Engineer: The residue that stands out in this site is a tryptophan, in a loop with a glutamate just before it and more glutamates on the helices nearby. The target is a DUF222 domain-containing protein from Paracoccus, and the binder is a nanobody. Numbering is sequential along each chain.

Target: MSVHDEAILRMLAQMDARQARIEAMLAQVIGGGKASVEHDLVQQVADLTAGEWFAARELWATIGEMRTAAEATGEPVPDIAQAFDDLGLASTKSLGRWLAVQDPAVVQRTEKTRDGLLWRVVTLAG

Starting nanobody: QVQLQESGGGLVQPGGSLRLSCAASGTTYGSFILGWYRQAPGKERELVASIRLSGTTRYAESVEGRFTISRDNVKNTLYLQMNSLKPEDTAMYYCRDKSGDSWGQGTQVTVSS

A model of the two together, with the target as the first chain:
């Protein structure tokens, strides 16, 4: 690994940390917080996927189907789709990054060669 | 609020076929995993088949090769084509949206000579 690669990775990590801190500060100001939305989203993903293994692109596509169906019927988007918007999860890539920073006891992963990582969200009763 | 309604059950002779349908009514039907389950008298409810958004399907070993699950997102309908029916397929069949933890009321399938 080159010195330039390490510097780039450190800069990206610092940017991610600053973004997370700014979001936490905004959550404190607006009284509900990003932390509450993130906790709820982890549980909603657990409920949606029902303990099954999934690729990030499959979850992303499911949320997209929900938005398309809501638009077609004039119904509001489901809460889970709104939470994606609230947390800025706007792509399969950002969703994958979000999954990767969660508690690994709750958001589990495998290695996968051509199809990327598989994820599973497990929450114990309570 | 989503309601799931099964149809297509009935009495059929061994070797026959039935096609079950599950229609969602009420709000928009969006689901990562949809499935058919069955419960025979005195037994626990078991998975028969499931279908994911990607189109990937999973079948119980006892029905693989004989049953086909499919979904039609335009009609908001889940199907189960059941061929080569056997007496042991006799059960109440339930449609489930596993994501929303929703169940239909069930449709009876009876396979009897």
């Amino acid at each position: 690994m080159s010195v330039h690669d390490e510097a780039i990775l450190r800069m990206l990590a610092q940017m991610d940390a600053r973004q997370a801190r700014i979001e936490a500060m905004l959550a404190q100001v607006i009284g509900g917080g990003k932390a509450s939305v993130e906790h709820d989203l982890v549980q909603q993903v657990a409920d949606l996927t029902a303990g099954e293994w999934f690729a990030a692109r499959e979850l992303w596509a499911t949320i997209g189907e929900m938005r398309t169906a809501a638009e077609a019927t004039g119904e509001p988007v489901p809460d889970i789709a709104q939470a994606f918007d609230d947390l800025g999860l706007a792509s399969t890539k950002s969703l994958g990054r979000w999954l990767a920073v969660q508690d690994p006891a709750v958001v589990q992963r495998t290695e996968k060669t051509r199809d990327g990582l598989l994820w599973r969200v497990v929450t114990l009763a309570g | 609020q989503v309601q799931l309604q099964e149809s297509g059950g009935g009495l059929v002779q061994p070797g026959g076929s039935l096609r079950l349908s599950c229609a969602a009514s009420g709000t928009t039907y969006g689901s990562f995993i949809l499935g058919w389950y069955r419960q025979a008298p005195g037994k626990e409810r078991e998975l028969v088949a499931s279908i994911r958004l990607s189109g990937t399907t999973r079948y119980a070993e006892s029905v693989e090769g004989r049953f086909t699950i499919s979904r039609d997102n335009v009609k908001n309908t889940l199907y189960l084509q059941m061929n080569s029916l056997k007496p042991e397929d006799t059960a109440m069949y339930y449609c489930r949206d596993k994501s929303g933890d929703s169940w239909g009321q069930g449709t009876q399938v009876t396979v009897s000579s």

Analyst: The tryptophan is the target's W53. Everything here, structures and rankings alike, is a computer estimate; nobody has measured binding. In the starting model, R52 in the binder's CDR2 hydrogen-bonds to the backbone of W53 and forms a salt bridge with the target's E58. F32 in CDR1 lies across a largely greasy patch, and K98 in CDR3 pairs with the target's E52.

Engineer: The starting nanobody is the first parent sequence, then. Step one is R52Y + S54A + R58K, all in CDR2. Does it improve the predicted affinity?

Analyst: No, predicted affinity drops, and the parent sequence stays. R52 holds W53's backbone and E58, S54 hydrogen-bonds to E58, and R58 forms a salt bridge with E52. The variant's own pose is too uncertain to read. Tyrosine has no positive charge to offer E58, which may contribute, but the three substitutions can't be separated.

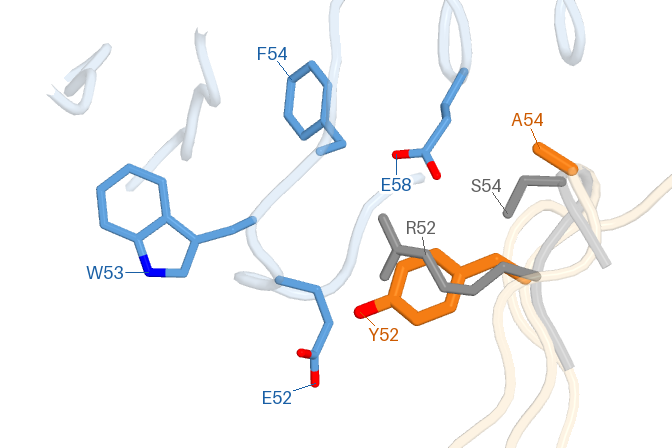
Close-up of R52Y and S54A near target residues E52, W53, F54 and E58, with the old side chain gray, the new one orange and the target's residues blue. In every panel, a dashed line is a polar contact in that particular model; the description keeps to bonds found in a majority of the models.

Engineer: Next is a single substitution in CDR1, F32L. Does it raise, lower or preserve predicted binding?

Analyst: It lowers it, so F32 stays. In the parent sequence this ring touches the target's L48, T49, F54, E58 and T62. Leucine is also greasy, but it is smaller and has no aromatic ring, so it probably covers that patch less well. The model gives no dependable view of where L32 ends up.

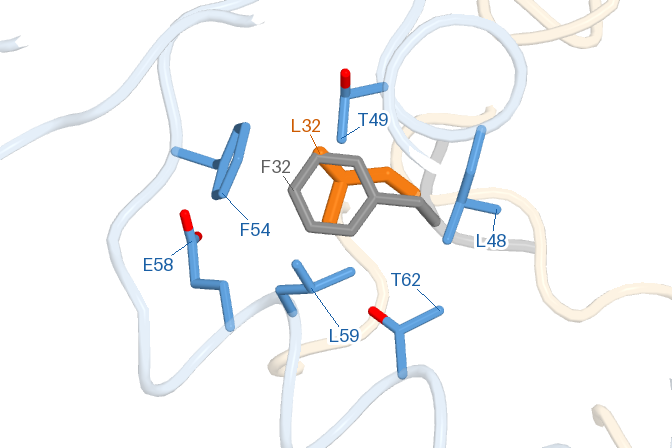
Close-up of F32L with target residues L48, T49, F54, E58, L59 and T62.

Engineer: Step three is F32G + L53M + S54T, spanning CDR1 and CDR2. Harmful or helpful?

Analyst: Harmful, by the predictions, and none of it is kept. F32 covers the greasy patch, L53 rests against the target's T62 and E65, and S54 bonds to E58. Glycine has no side chain to replace the ring, a likely part of the loss. What L53M or S54T does alone remains unknown.

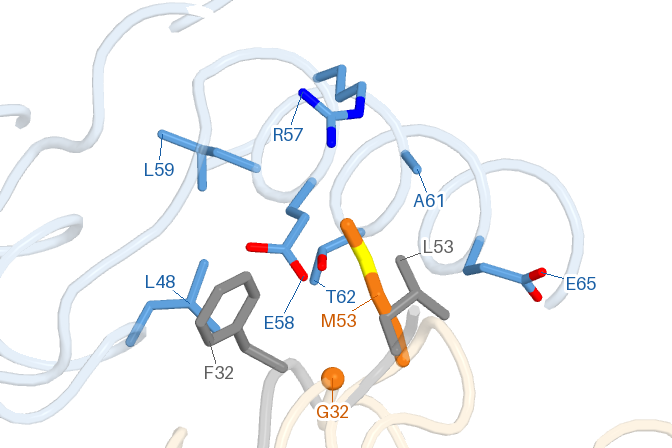
Close-up of L53M and F32G, the variant laid onto the earlier design's pose, with target residues L48, R57, E58, L59, A61, T62 and E65.

Engineer: Now L53V + S54L in CDR2, with S99T in CDR3. Does that make a better or a worse binder?

Analyst: A worse one, as modelled, so the parent sequence is unchanged. L53 touches T62 and E65, S54 hydrogen-bonds to E58, and S99 hydrogen-bonds to the backbone of the target's L48. Leucine at 54 can't make a side-chain hydrogen bond to E58, which may matter. The new contacts can't be trusted, and the blame can't be divided.

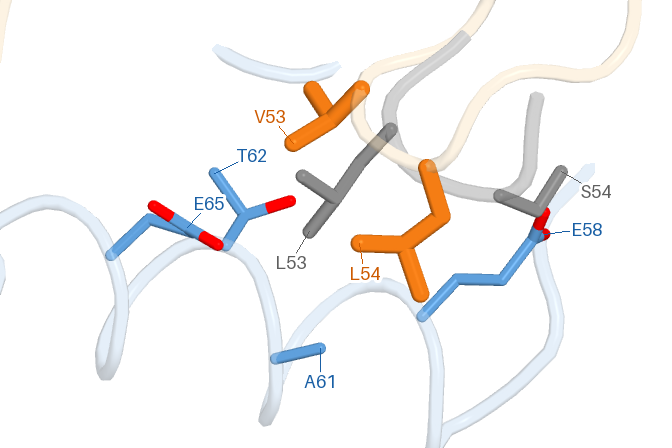
Close-up of S54L and L53V, the variant laid onto the earlier design's pose, with target residues E58, A61, T62 and E65.

Engineer: Step five is T28N + S54R + K98R, one in each CDR. Ranked against the parent sequence, which is expected to bind more strongly?

Analyst: The parent sequence. T28 has only marginal contact with the target's A69, A70 and E75, while S54 bonds to E58 and K98 pairs with E52 and touches A50. K98R keeps the positive charge, so charge alone doesn't account for the result. With no reliable pose for the variant, the cause stays open.

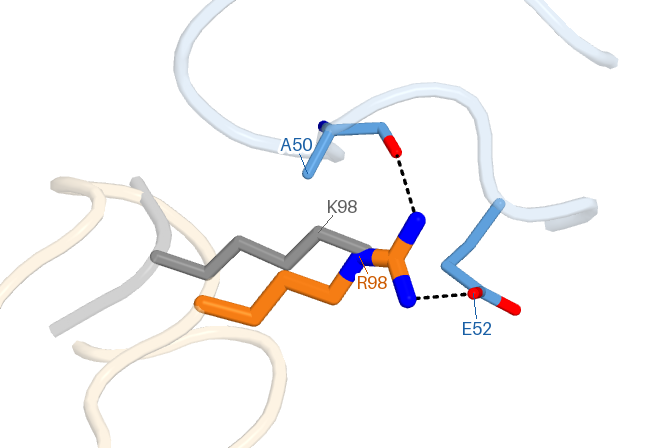
Close-up of K98R with target residues A50 and E52.

Engineer: Take F32P + I33V in CDR1 with S99E in CDR3. How does it change predicted binding?

Analyst: It erodes it, and the parent sequence holds. F32 loses its ring, I33 normally rests against E52, and S99 bonds to L48's backbone. S99E also puts a negative charge in a region where the target has D47 and E52, so repulsion is a plausible factor. The modelled pose is too unsure to confirm that.

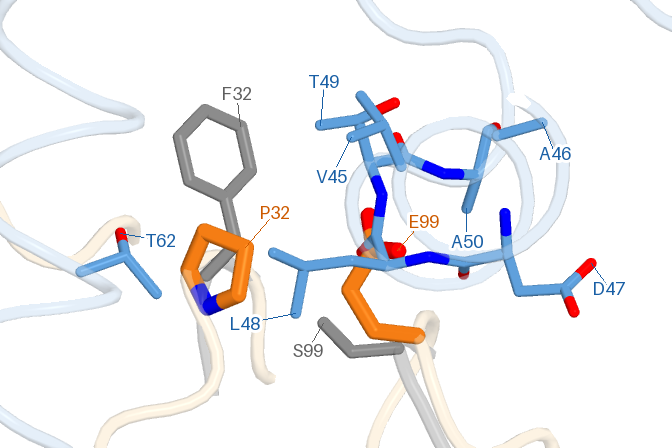
Close-up of F32P and S99E, the variant laid onto the earlier design's pose, with target residues V45, A46, D47, L48, T49, A50 and T62.

Engineer: Step seven is R52K in CDR2 with S99R + G100T in CDR3. Does predicted affinity improve?

Analyst: Yes, it improves, and all three substitutions carry forward. K52 keeps the hydrogen bond to W53's backbone and the salt bridge with E58. R99 now touches D47 and L48, though S99's hydrogen bond is gone; T100, like G100, has no steady contact. T56 gains a hydrogen bond to E58 as S54 loses its own, F32 no longer touches E58, and K98 leaves A50. Added positive charge near D47 may help, but the trio shares the credit.

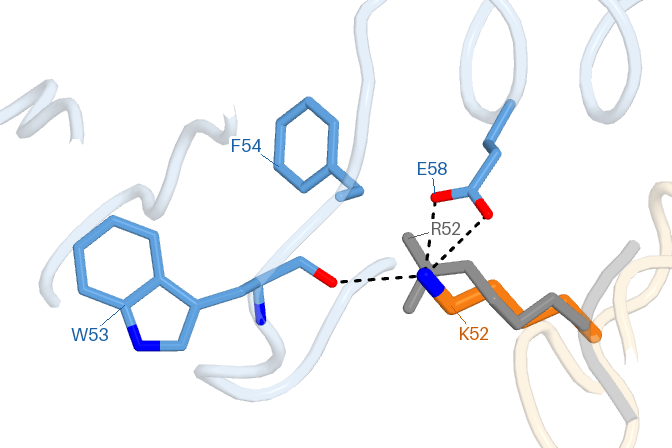
Close-up of R52K, the old binder laid onto the new pose, with target residues W53, F54 and E58.

Engineer: On that new parent sequence, S54P + T56N in CDR2 and R99G in CDR3. Does it raise, lower or preserve predicted binding?

Analyst: It lowers it, so the three are dropped. S54 still touches E58, T56 hydrogen-bonds to it, and R99 reaches D47 and L48. Glycine removes both the bulk and the charge at 99, a reasonable suspect. No firm pose shows what the replacements do.

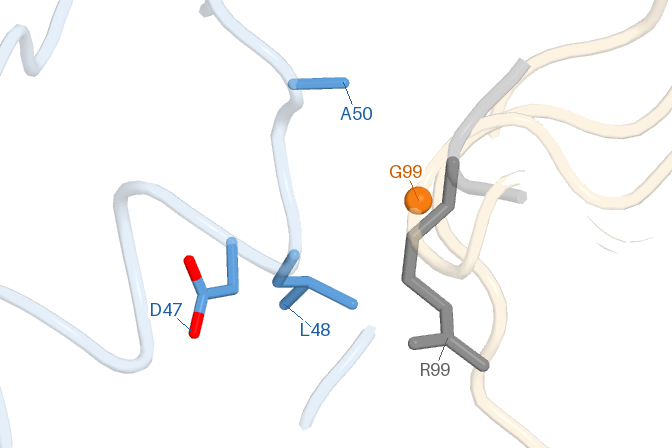
Close-up of R99G with target residues D47, L48 and A50.

Engineer: Next, F32L in CDR1 with L53F + S54R in CDR2. Harmful or helpful?

Analyst: Harmful, and by a wide margin in the predictions; the parent sequence stands. F32 covers L48, T49, F54 and T62, L53 sits on T62 and E65, and S54 touches E58. F32L also loses when tried alone on the starting design, so the smaller, ring-free side chain probably contributes here. The shares of L53F and S54R are unknown.

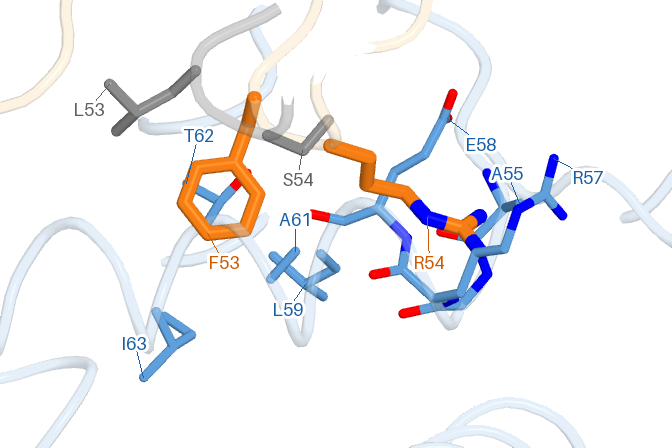
Close-up of L53F and S54R, the variant laid onto the earlier design's pose, with target residues A55, A56, R57, E58, L59, A61, T62 and I63.

Engineer: A single substitution in CDR2, L53Y. Does the model see a better or a worse binder?

Analyst: A far worse one, so L53 stays. It rests against T62 and E65 in the parent sequence. Tyrosine is much larger, and perhaps it doesn't fit among the present neighbours. That is only an inference, since the variant's pose is unclear. Here, at least, the result belongs to one substitution.

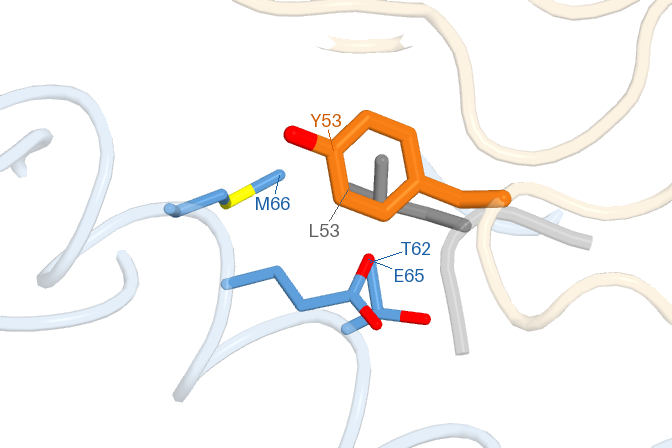
Close-up of L53Y with target residues T62, E65 and M66.

Engineer: Now L53Y comes with company: I33V in CDR1 and S54A beside it in CDR2. Which ranks higher in predicted strength, this or the parent sequence?

Analyst: The variant, and all three substitutions become part of the parent sequence. Y53 touches T62 and E65 and adds M66. V33 keeps I33's contact with E52, and A54 moves from E58 to A61. Elsewhere, F32 gains E52 and V74, in the framework, gains A72. Since L53Y alone fares far worse, the partners matter; valine and alanine are smaller than what they replace and may make room for the ring. Which one matters more isn't tested.

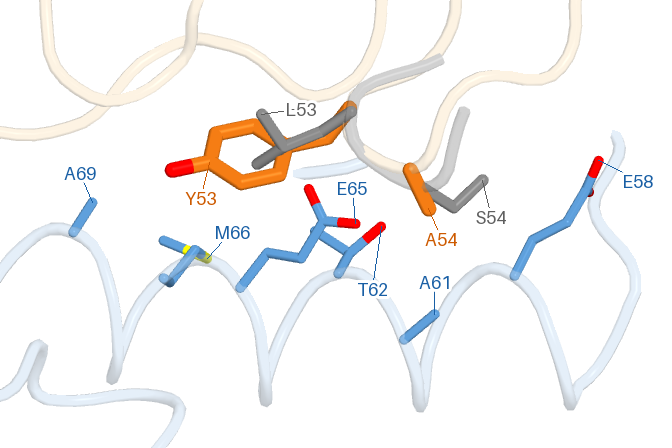
Close-up of L53Y and S54A with target residues E58, A61, T62, E65, M66 and A69.

Engineer: L34M is next, a single substitution in CDR1. How does it change predicted binding?

Analyst: It boosts it, so M34 is kept. The contacts don't explain why: neither L34 nor M34 steadily touches the target. K98 even loses some of its contact with E52, and R99 moves off D47. The gain belongs to L34M, but its mechanism is unknown.

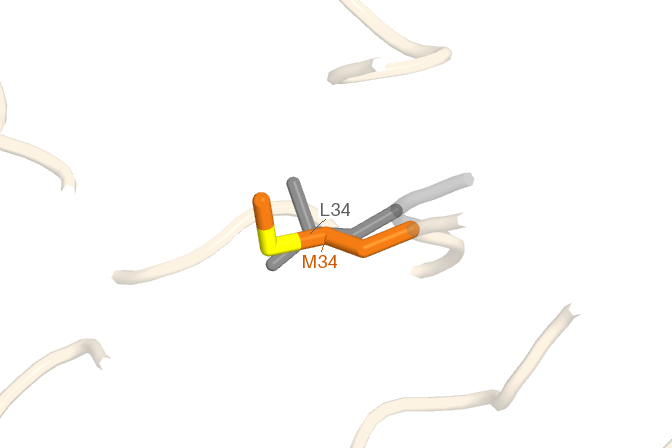
Close-up of L34M, with no target residue close enough to be drawn.

Engineer: On that parent sequence, F32S + V33Y in CDR1 and K52M in CDR2. Does predicted affinity improve?

Analyst: No, it drops sharply, and nothing is carried over. F32 covers L48, T49, E52, F54 and T62, V33 touches E52, and K52 holds W53's backbone and E58. Methionine is uncharged, so it can't form K52's salt bridge, and serine is small and polar where a ring had been. Either could contribute; the pose isn't clear enough to say.

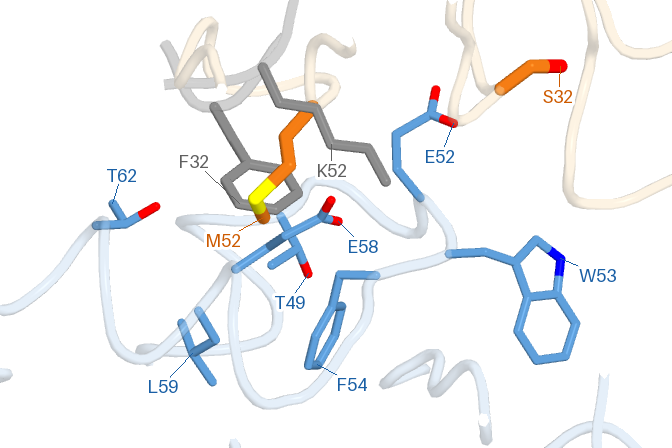
Close-up of K52M and F32S with target residues T49, E52, W53, F54, E58, L59 and T62.

Engineer: F32L + K52N + R99E, one in each CDR. Does it raise, lower or preserve predicted binding?

Analyst: It lowers it a great deal, and the parent sequence remains. F32 and K52 hold the contacts just described, while R99 now touches A50. Two positive charges disappear and a negative one arrives on a site rich in acidic residues, which likely hurts. The trial doesn't separate that from the loss of the ring.

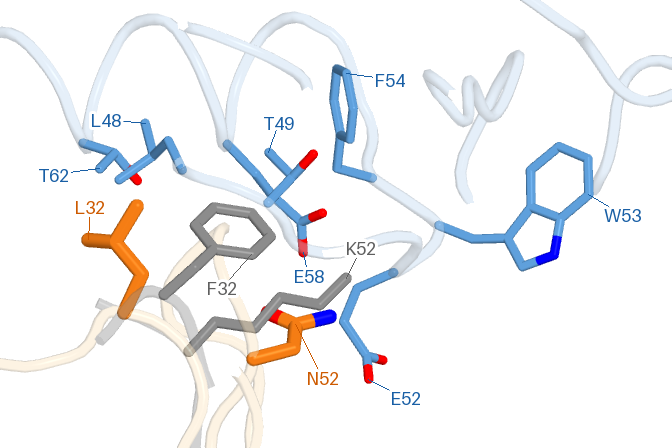
Close-up of F32L and K52N, the variant laid onto the earlier design's pose, with target residues L48, T49, E52, W53, F54, E58 and T62.

Engineer: V33S in CDR1 with Y53F + R58Y in CDR2. Harmful or helpful?

Analyst: Harmful, again by a large predicted margin; the parent sequence stays. This time the contacts are readable, and the binder shifts. F53 leaves E65 and M66 for L48, T49, F54, E58 and L59, keeping T62, while F32 loses T49, E52 and F54. S33 hydrogen-bonds to E52, A54 touches E58 and R99 returns to D47. Position 58 has no steady contact before or after. One ring seems to take over ground held by another, so new contacts don't guarantee a better ranking.

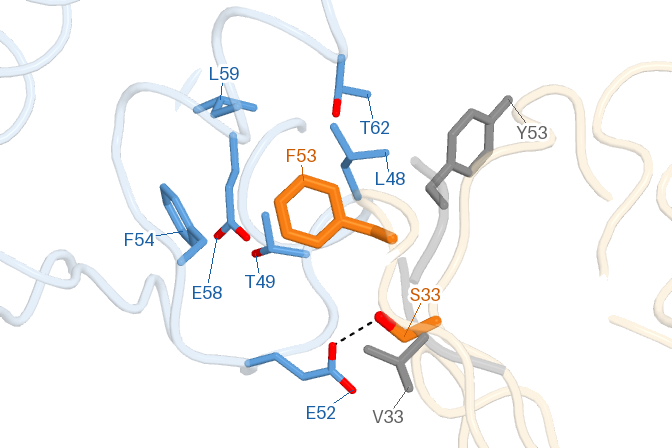
Close-up of Y53F and V33S, the old binder laid onto the new pose, with target residues L48, T49, E52, F54, E58, L59 and T62.

Engineer: F32K in CDR1 with A54I + T56Y in CDR2. Better or worse as a modelled binder?

Analyst: Much worse, so all three are set aside. F32 covers the greasy patch, A54 sits on A61, and T56 hydrogen-bonds to E58. Lysine puts a charge where an aromatic ring had been, a poor match for L48 and F54. The bulkier side chains at 54 and 56 may also hurt, but no trustworthy pose settles it.

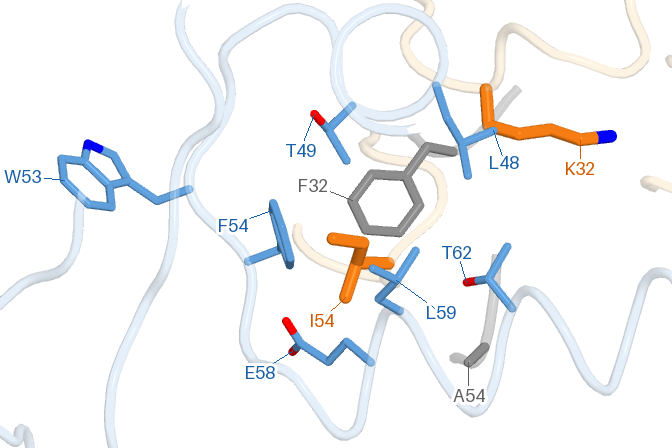
Close-up of F32K and A54I with target residues L48, T49, W53, F54, E58, L59 and T62.

Engineer: And V33K in CDR1 with Y53R + A54Y in CDR2. Which is predicted to bind more strongly?

Analyst: The parent sequence, by a wide margin. V33 touches E52, Y53 covers T62, E65 and M66, and A54 sits on A61. Lysine and arginine could in principle suit the nearby glutamates, yet the group fails; tyrosine's bulk at 54 is one possible reason. The pose is too uncertain to choose among them.

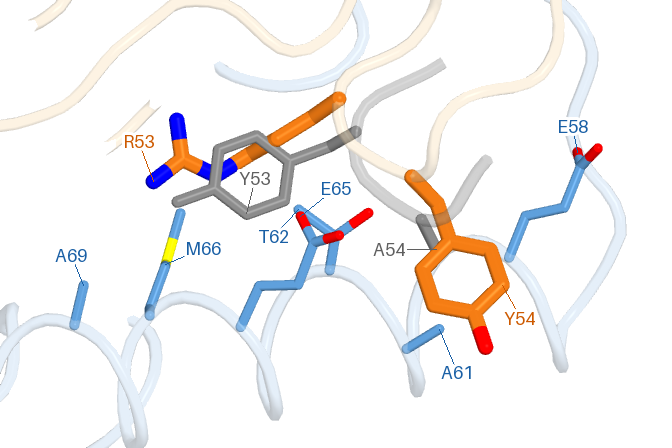
Close-up of A54Y and Y53R with target residues E58, A61, T62, E65, M66 and A69.

Engineer: Which design stands at the end?

Analyst: The parent sequence that L34M produced. It differs from the start by I33V, L34M, R52K, L53Y, S54A, S99R and G100T. It is predicted to bind far better than the start, with moderate confidence in its modelled interface.

Final nanobody: QVQLQESGGGLVQPGGSLRLSCAASGTTYGSFVMGWYRQAPGKERELVASIKYAGTTRYAESVEGRFTISRDNVKNTLYLQMNSLKPEDTAMYYCRDKRTDSWGQGTQVTVSS

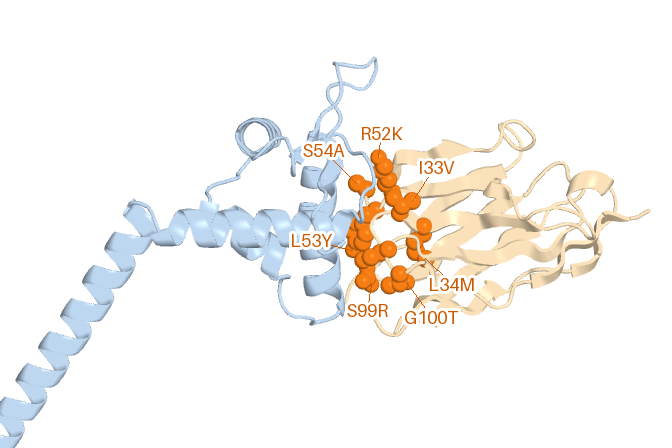
The whole final complex, target pale blue and binder pale orange, with the side chains that differ from the start as orange spheres.

Engineer: So what does this target want from a binder?

Analyst: The predictions favor a large aromatic side chain at 32, over L48, T49, F54 and T62. Leucine alone loses there, and glycine, proline, serine and lysine all sit in losing groups. At 52 they favor a long, positively charged side chain for W53's backbone and E58: arginine and lysine both serve, while tyrosine, methionine and asparagine appear only in losing groups.

Position 53 depends on its neighbours. Tyrosine covers T62, E65 and M66 in the best design, but only alongside valine at 33 and alanine at 54. At 54, small looks safest, though alanine also appears in one losing group. T56 hydrogen-bonds to E58, and both replacements tried there come in losing groups.

In CDR3, K98 pairs with E52, and arginine at 99 is part of a winning group. Glutamate at 99 is best avoided so near D47 and E52, though it was never tested alone. Methionine at 34 helps for reasons the contacts don't show. Above all, the predictions favor judging a substitution together with its neighbours: L53Y loses alone and wins in company.